# Reading a nanobody interface with an anti-anti-sigma factor

The nanobody covers a largely helical surface on its target, an anti-anti-sigma factor from Micrococcales, where hydrophobic side chains lie among polar and charged ones. Every structure and every shift in binding described here comes from computation, not experiment.

Target sequence: MHGVDSGAAAGAGSLHILVQRDELRIVLSGEIDASLTGEFNAAMNEATSSALPVTFDLRHVTFMDSFGVAFVSKIALAAPARPRLLHVPPTVKFLLEVTSTADLVEIVE

Starting nanobody: QLQLVESGGGLVQAGGSMRLSCAASRNIASFVVGWHRQAPGKQRELVAKINGTRTYYADSVKGRFTISRDNTKNTVYLQMNSLKVEDTAVYYCAAFDDSVFRVYWGQGTQVTVSS

Predicted structure:
């Protein structure tokens, strides 16, 4: 983490979990990387324990690295059905295609 | 640190053919390169990609479009045959460098298919 501990980091990522009646909704924003490992682990635990279908909201994602793609893959393998991905930015969409993760999810057009 | 420049777009009649080129500022032989398109009011969609010698095509273009590369010219091509009005879009080239986990985009080229 190169200097990110020095205070407010513009574009820093976030992950929010919303447990809804018939689904687990995961909202990702900003830069999705290893700084969210704690949040990734909490979301994995909820997905596994709830066994609910998962929907990702990616509208505000500005960056995603291999940790972020791996997180999507891990959720997809744990979920009872292919997660639905909403509002996927073009860069993220291509990342999912080139890492062979797109076959594990349903990208909603 | 990688620049991609698309060319070859323009106006073409339905049923016609067109070839798009994506010229890279440096060697992209190891990159995954994709052609994408975005019609007005629609999300950008992957049309074709090439990784080494392996190719992929969206169902909507399969059998009509061909992606190829010439690594000696750092260029990737999209040959578009049997064009339809619904192929009208801005076409973008994207390249993924797995070694630094980065995606680079070109600025796009307009393709307009008239009936």

Numbering runs sequentially along each chain and follows no antibody scheme. At the start, binder H36, L46, A94 and V103 gather around target F94, while binder V32 and F96 meet target V98. Binder F101 reaches toward target S66 and V69, and binder R44 and W105 rest against target P90.

## CDR3 and its neighbours

Q: The starting design is the current lead. What does V103T, in CDR3, do to it?

A: It is expected to hurt greatly. Binder V103 sits against target T91, F94 and L95, and with threonine no reliable binding arrangement emerges. The two side chains are similar in shape, so the likely cost is a hydroxyl in mostly nonpolar surroundings.

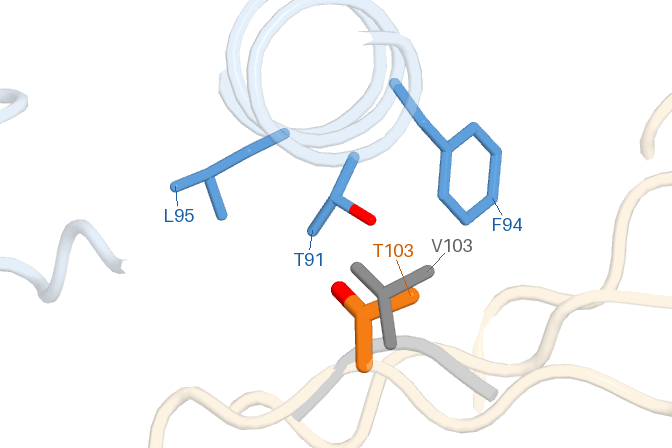
V103T is shown with the old side chain gray, the new one orange, and target T91, F94 and L95 blue. These views use one predicted model apiece and draw its polar contacts as dashes; a bond that most other predictions lack is treated as absent in the text.

Q: How does the CDR3 pair A95V and F96L fare?

A: This is a far poorer predicted binder. Binder A95 only grazes target F94, whereas F96 lies against target L95 and V98. The variant cannot be placed with confidence. Losing the aromatic ring may matter, but the edits are not separated here.

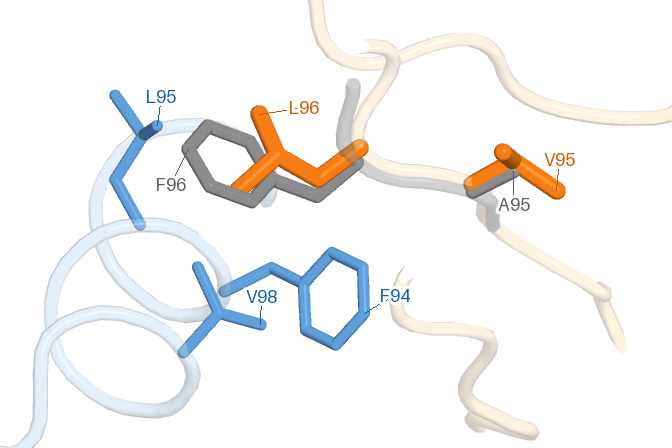
F96L and A95V are overlaid on the earlier pose beside target F94, L95 and V98.

Q: What about K49R in CDR2 together with F96P?

A: The predicted effect is strongly negative. Binder K49 starts with a hydrogen bond to the backbone of target E97, and the variant's contacts are uncertain. Arginine keeps the charge in a different shape, while proline removes the aromatic ring and constrains the backbone. Either could contribute.

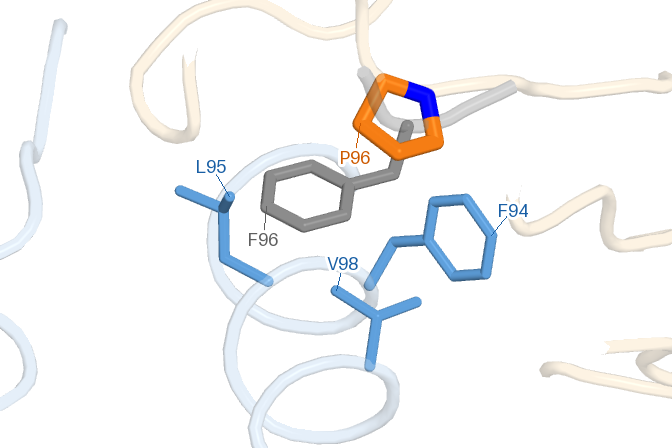
F96P is laid onto the earlier pose near target F94, L95 and V98.

Q: Suppose the only edit is A95W. What follows?

A: Predicted binding is about unchanged, and the current lead stays. Tryptophan, like alanine, merely brushes target F94, which suggests that this side chain points away from the interface.

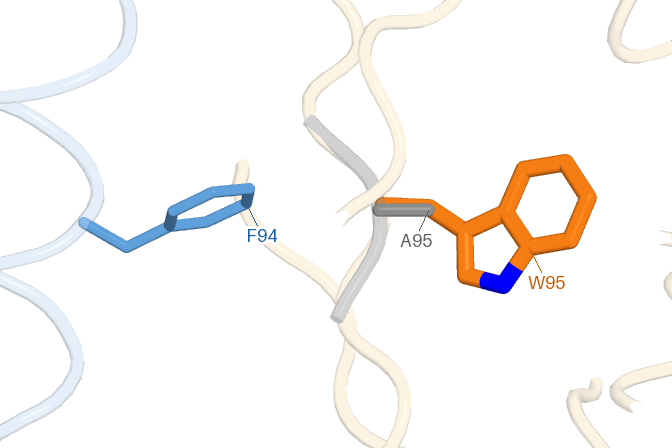
A95W appears beside target F94.

Q: And F96Y, which adds a hydroxyl to the ring?

A: The variant is expected to be a weaker binder. Tyrosine still meets target L95 and V98, so no lost contact explains it. Plausibly, these hydrocarbon side chains offer the hydroxyl nothing in exchange for the water it sheds.

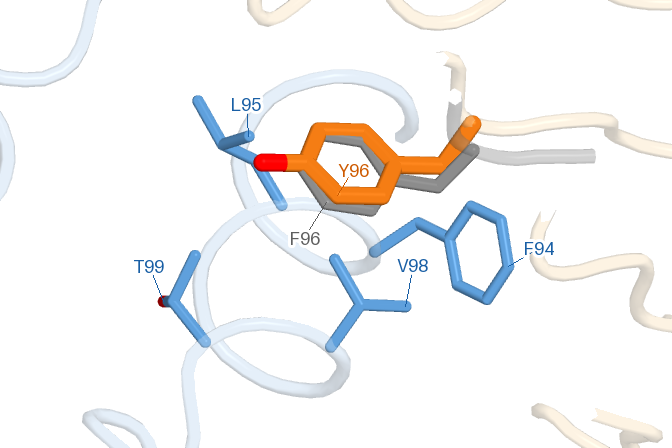
F96Y is drawn with target F94, L95, V98 and T99.

Q: What happens when V33I, in CDR1, accompanies K49R?

A: The pair is far inferior by the score. Binder V33 skims target F94 and K49 bonds to the target backbone, but the variant has no dependable fit. Both edits are chemically conservative, and this round cannot apportion the loss.

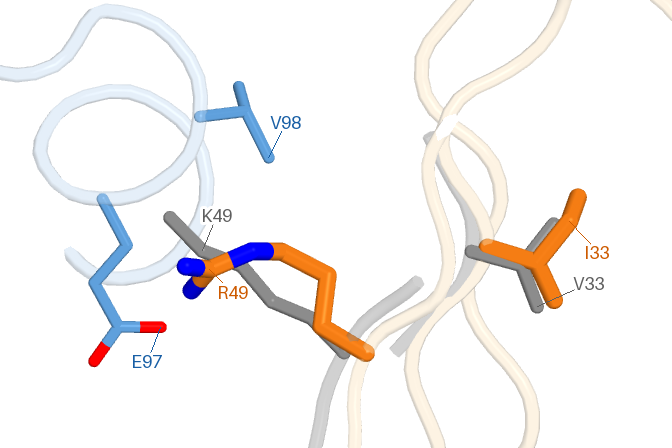
K49R and V33I are shown with target E97 and V98.

Q: How do A95V and V103Y perform together?

A: They are expected to hurt badly, and the bound position becomes uncertain. Tyrosine may be too large or polar for valine's place against target T91, F94 and L95, though A95V could share responsibility.

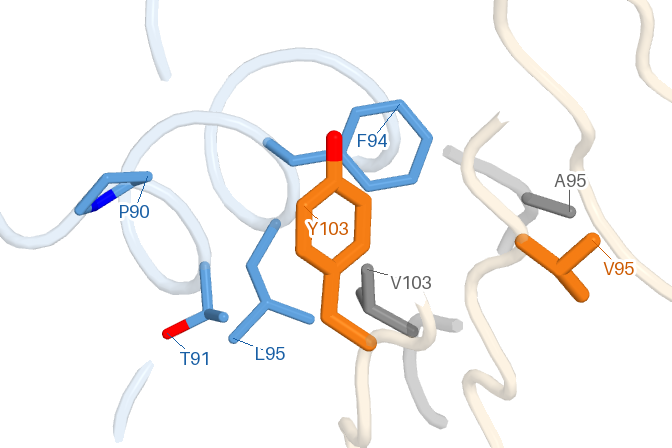
V103Y and A95V appear with target P90, T91, F94 and L95.

## CDR1 beside the target helix

Q: What does V32I, one carbon larger, do in CDR1?

A: It is expected to help, and this variant becomes the current lead. Both side chains rest on target V98. Isoleucine probably fills the space beside that nonpolar partner more completely.

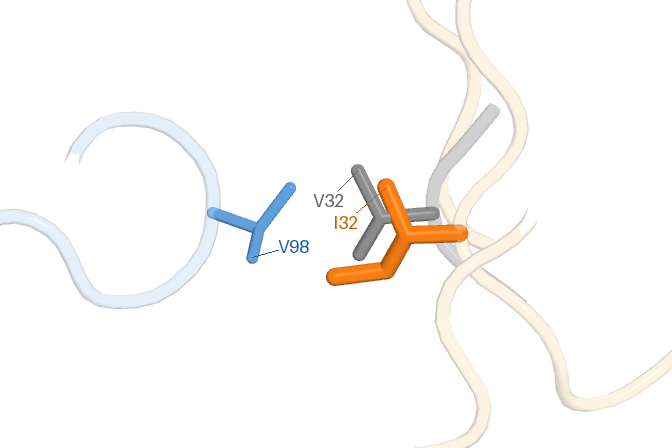
V32I is shown next to target V98.

Q: With I32 carried forward, what comes of G34K in CDR1 plus F96D in CDR3?

A: A much poorer predicted binder results, with no trustworthy placement. Binder G34 hardly reaches target F94, and lysine adds length and charge there. Aspartate puts another charge where F96 meets target L95 and V98. Either could be costly to bury.

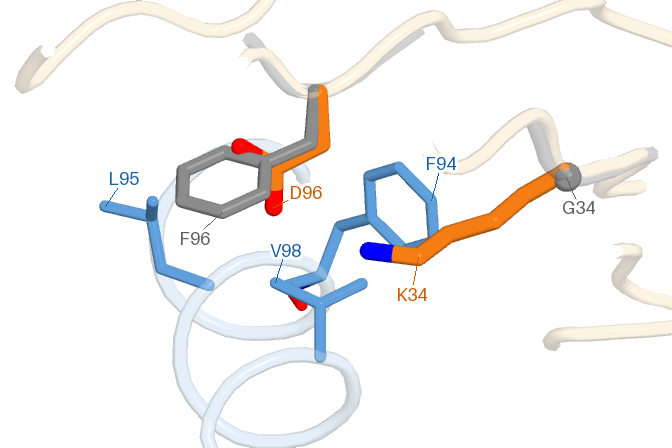
F96D and G34K are superimposed on the earlier pose with target F94, L95 and V98.

Q: Where does I32W leave the design?

A: It is expected to be a much weaker binder. Tryptophan still contacts target V98, but binder Q43 loses a hydrogen bond that it makes to the backbone of target V108 in the current lead. The bulky ring may shift how the whole nanobody sits.

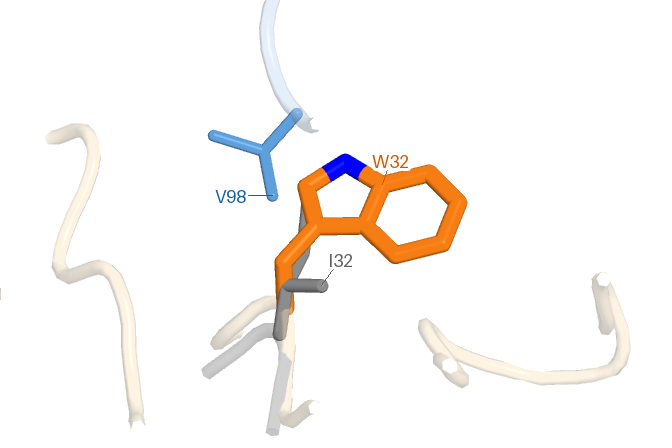
I32W is drawn beside target V98.

## Around CDR3 and CDR2

Q: What is the effect of F101Y with V103L, both in CDR3?

A: The predicted effect is sharply negative. Binder F101 nestles among target D65, S66, V69, L95 and T99, and binder V103 also touches L95. No convincing complex emerges after the edits, perhaps because this region has little room for an extra hydroxyl or a reshaped branch.

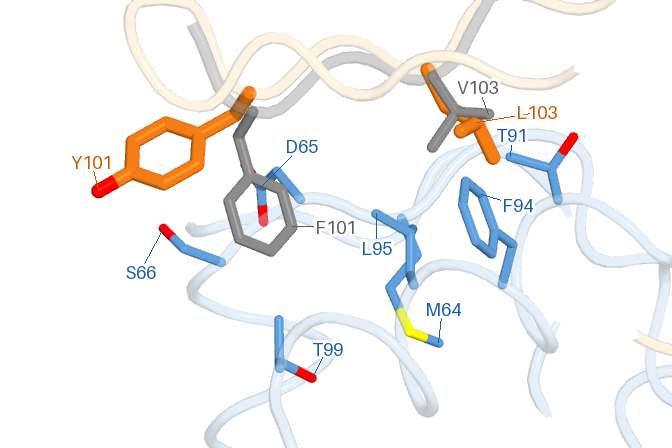
F101Y and V103L are overlaid on the earlier pose near target D65, S66, F94, L95 and T99.

Q: How does K49W fare on its own?

A: It is far inferior by the score, and its placement is unresolved. The flexible, charged lysine that reaches the backbone of target E97 gives way to a rigid ring system. Crowding is one possible explanation.

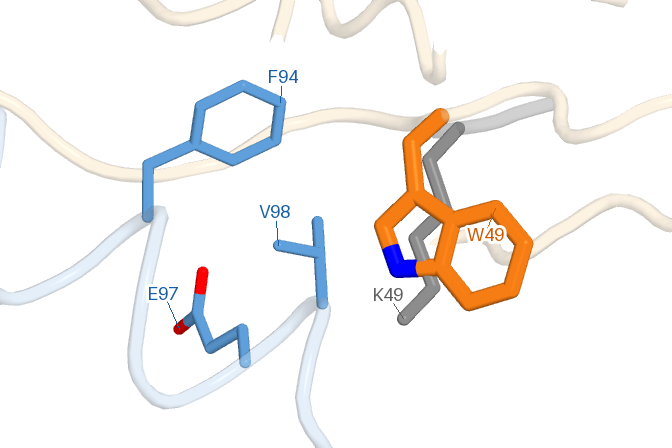
K49W appears with target F94, E97 and V98.

Q: What about R102S, in CDR3?

A: This edit is expected to hurt severely. Binder R102 has no persistent contact with the target, yet the serine variant cannot be positioned reliably. The contacts do not explain this, though arginine might support the loop's shape.

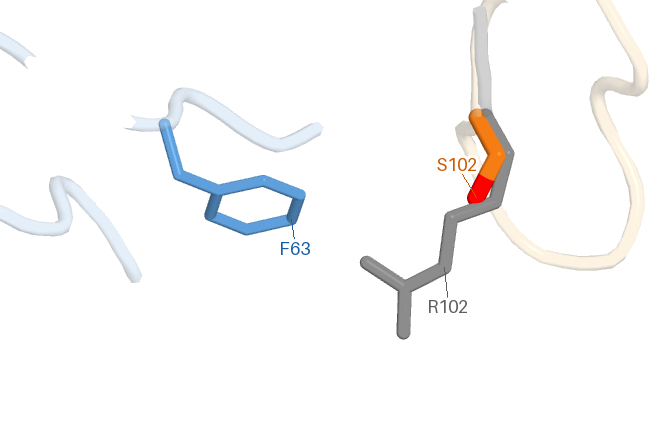
R102S is shown with target F63.

Q: And if F101A comes with R102F?

A: The result is a far poorer predicted binder with no settled fit. Alanine removes the ring that spans target V69 and L95, but R102 is also replaced, so neither edit can be singled out.

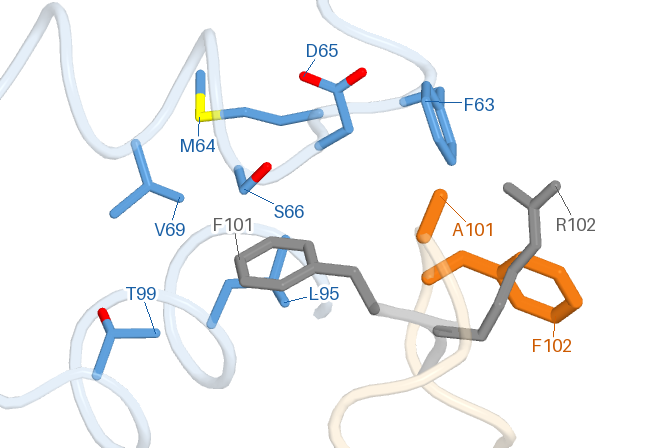
F101A and R102F are laid onto the earlier pose beside target F63, D65, S66, V69, L95 and T99.

Q: What do N51D in CDR2 and D98S in CDR3 do together?

A: Their predicted effect is positive, and both join I32 in the current lead. Neither binder position holds a steady target contact before or after. Moving a negative charge between loops might alter their conformation or longer-range electrostatics, but the contacts give no answer, and neither edit is tested alone.

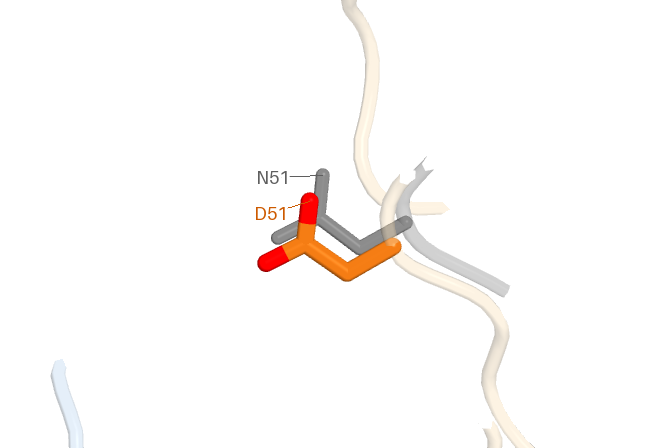
N51D is shown, with no target residue near enough to draw.

Q: On that background, how does Y56D in CDR2 compare?

A: It is superior by the score and is carried into the current lead. Neither tyrosine nor aspartate keeps contact with the target, and binder K49 loses its hydrogen bond to the backbone of target E97. The contacts leave the gain unexplained, but suggest that this bond is dispensable.

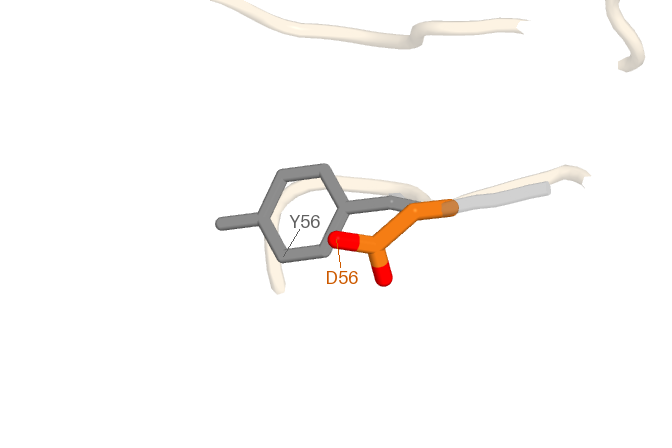
Y56D is shown, with no target residue within drawing range.

## Where CDR1 and CDR3 face the target

Q: What does adding a methyl group through G34A do?

A: It is expected to hurt. Alanine now presses on target F94, which glycine scarcely touches. Binder F96 also gains contact with F94, and binder H36 gains a hydrogen bond to target E97, but binder L46 loses its hold on F94. The methyl seems to rearrange the packing unfavorably, so added contacts need not mean a better fit.

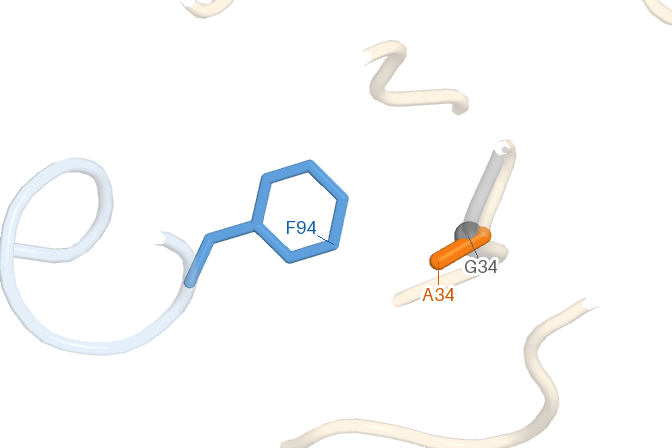
G34A is drawn next to target F94.

Q: How about A29G in CDR1 with F101L in CDR3?

A: This variant is expected to be a much weaker binder. Binder position 29 has no lasting target contact either way. Leucine keeps target S66 but gives up D65, V69, L95 and T99, and binder V103 also parts from target L95. That points toward the missing ring, although an effect of glycine cannot be excluded.

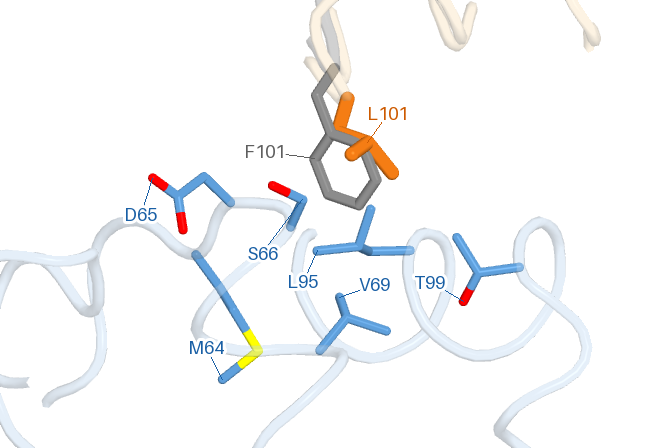
F101L appears with target D65, S66, V69, L95 and T99.

Q: What does V33I do by itself?

A: The predicted effect is roughly neutral, so the current lead stands. Isoleucine, like valine, only skims target F94. This casts suspicion on K49R in their earlier pairing, although the background has since changed.

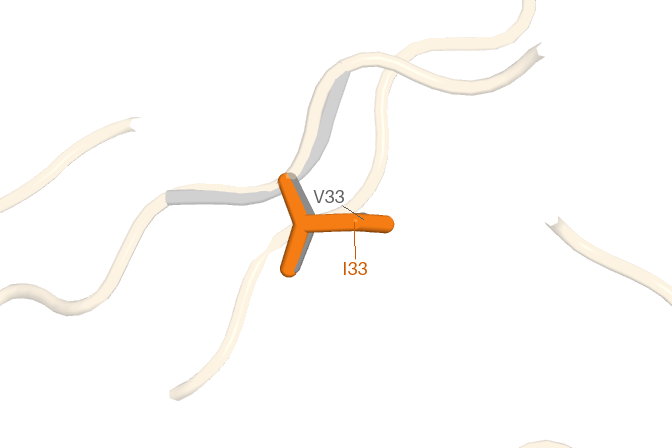
V33I is shown, with no target residue close enough to include.

## What this surface asks of a binder

The best design overall carries V32I, N51D, Y56D and D98S. It is a far better predicted binder than the start, and its interface is modelled with confidence.

Final nanobody: QLQLVESGGGLVQAGGSMRLSCAASRNIASFIVGWHRQAPGKQRELVAKIDGTRTDYADSVKGRFTISRDNTKNTVYLQMNSLKVEDTAVYYCAAFDSSVFRVYWGQGTQVTVSS

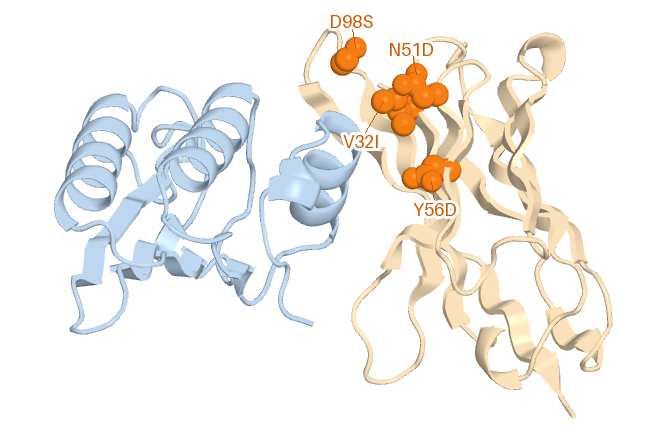
The final complex shows the target in pale blue and the binder in pale orange, with side chains that differ from the start as orange spheres.

The predictions favor closely fitted nonpolar side chains over target F94, L95 and V98. On the binder, that means phenylalanine at 96 and 101, valine at 103, and isoleucine at 32, where valine does less well and tryptophan far worse. Binder H36, L46 and A94 surround target F94, with glycine preferred nearby at 34.

Binder W105 hydrogen-bonds to target T91, binder R44 meets target P90 and K93, and binder Q43 lies against target E109. These framework contacts persist, but no round tests alternatives.

The predictions also favor keeping binder K49 and R102, along with D56 and the D51 and S98 pair, although none has a steady target contact in the final design. They argue against hydroxyls at binder positions 96 and 103 and tryptophan at 32 or 49. Less directly, since the evidence comes from paired edits, they discourage shrinking binder F101 or placing charges against the target's hydrophobic patch.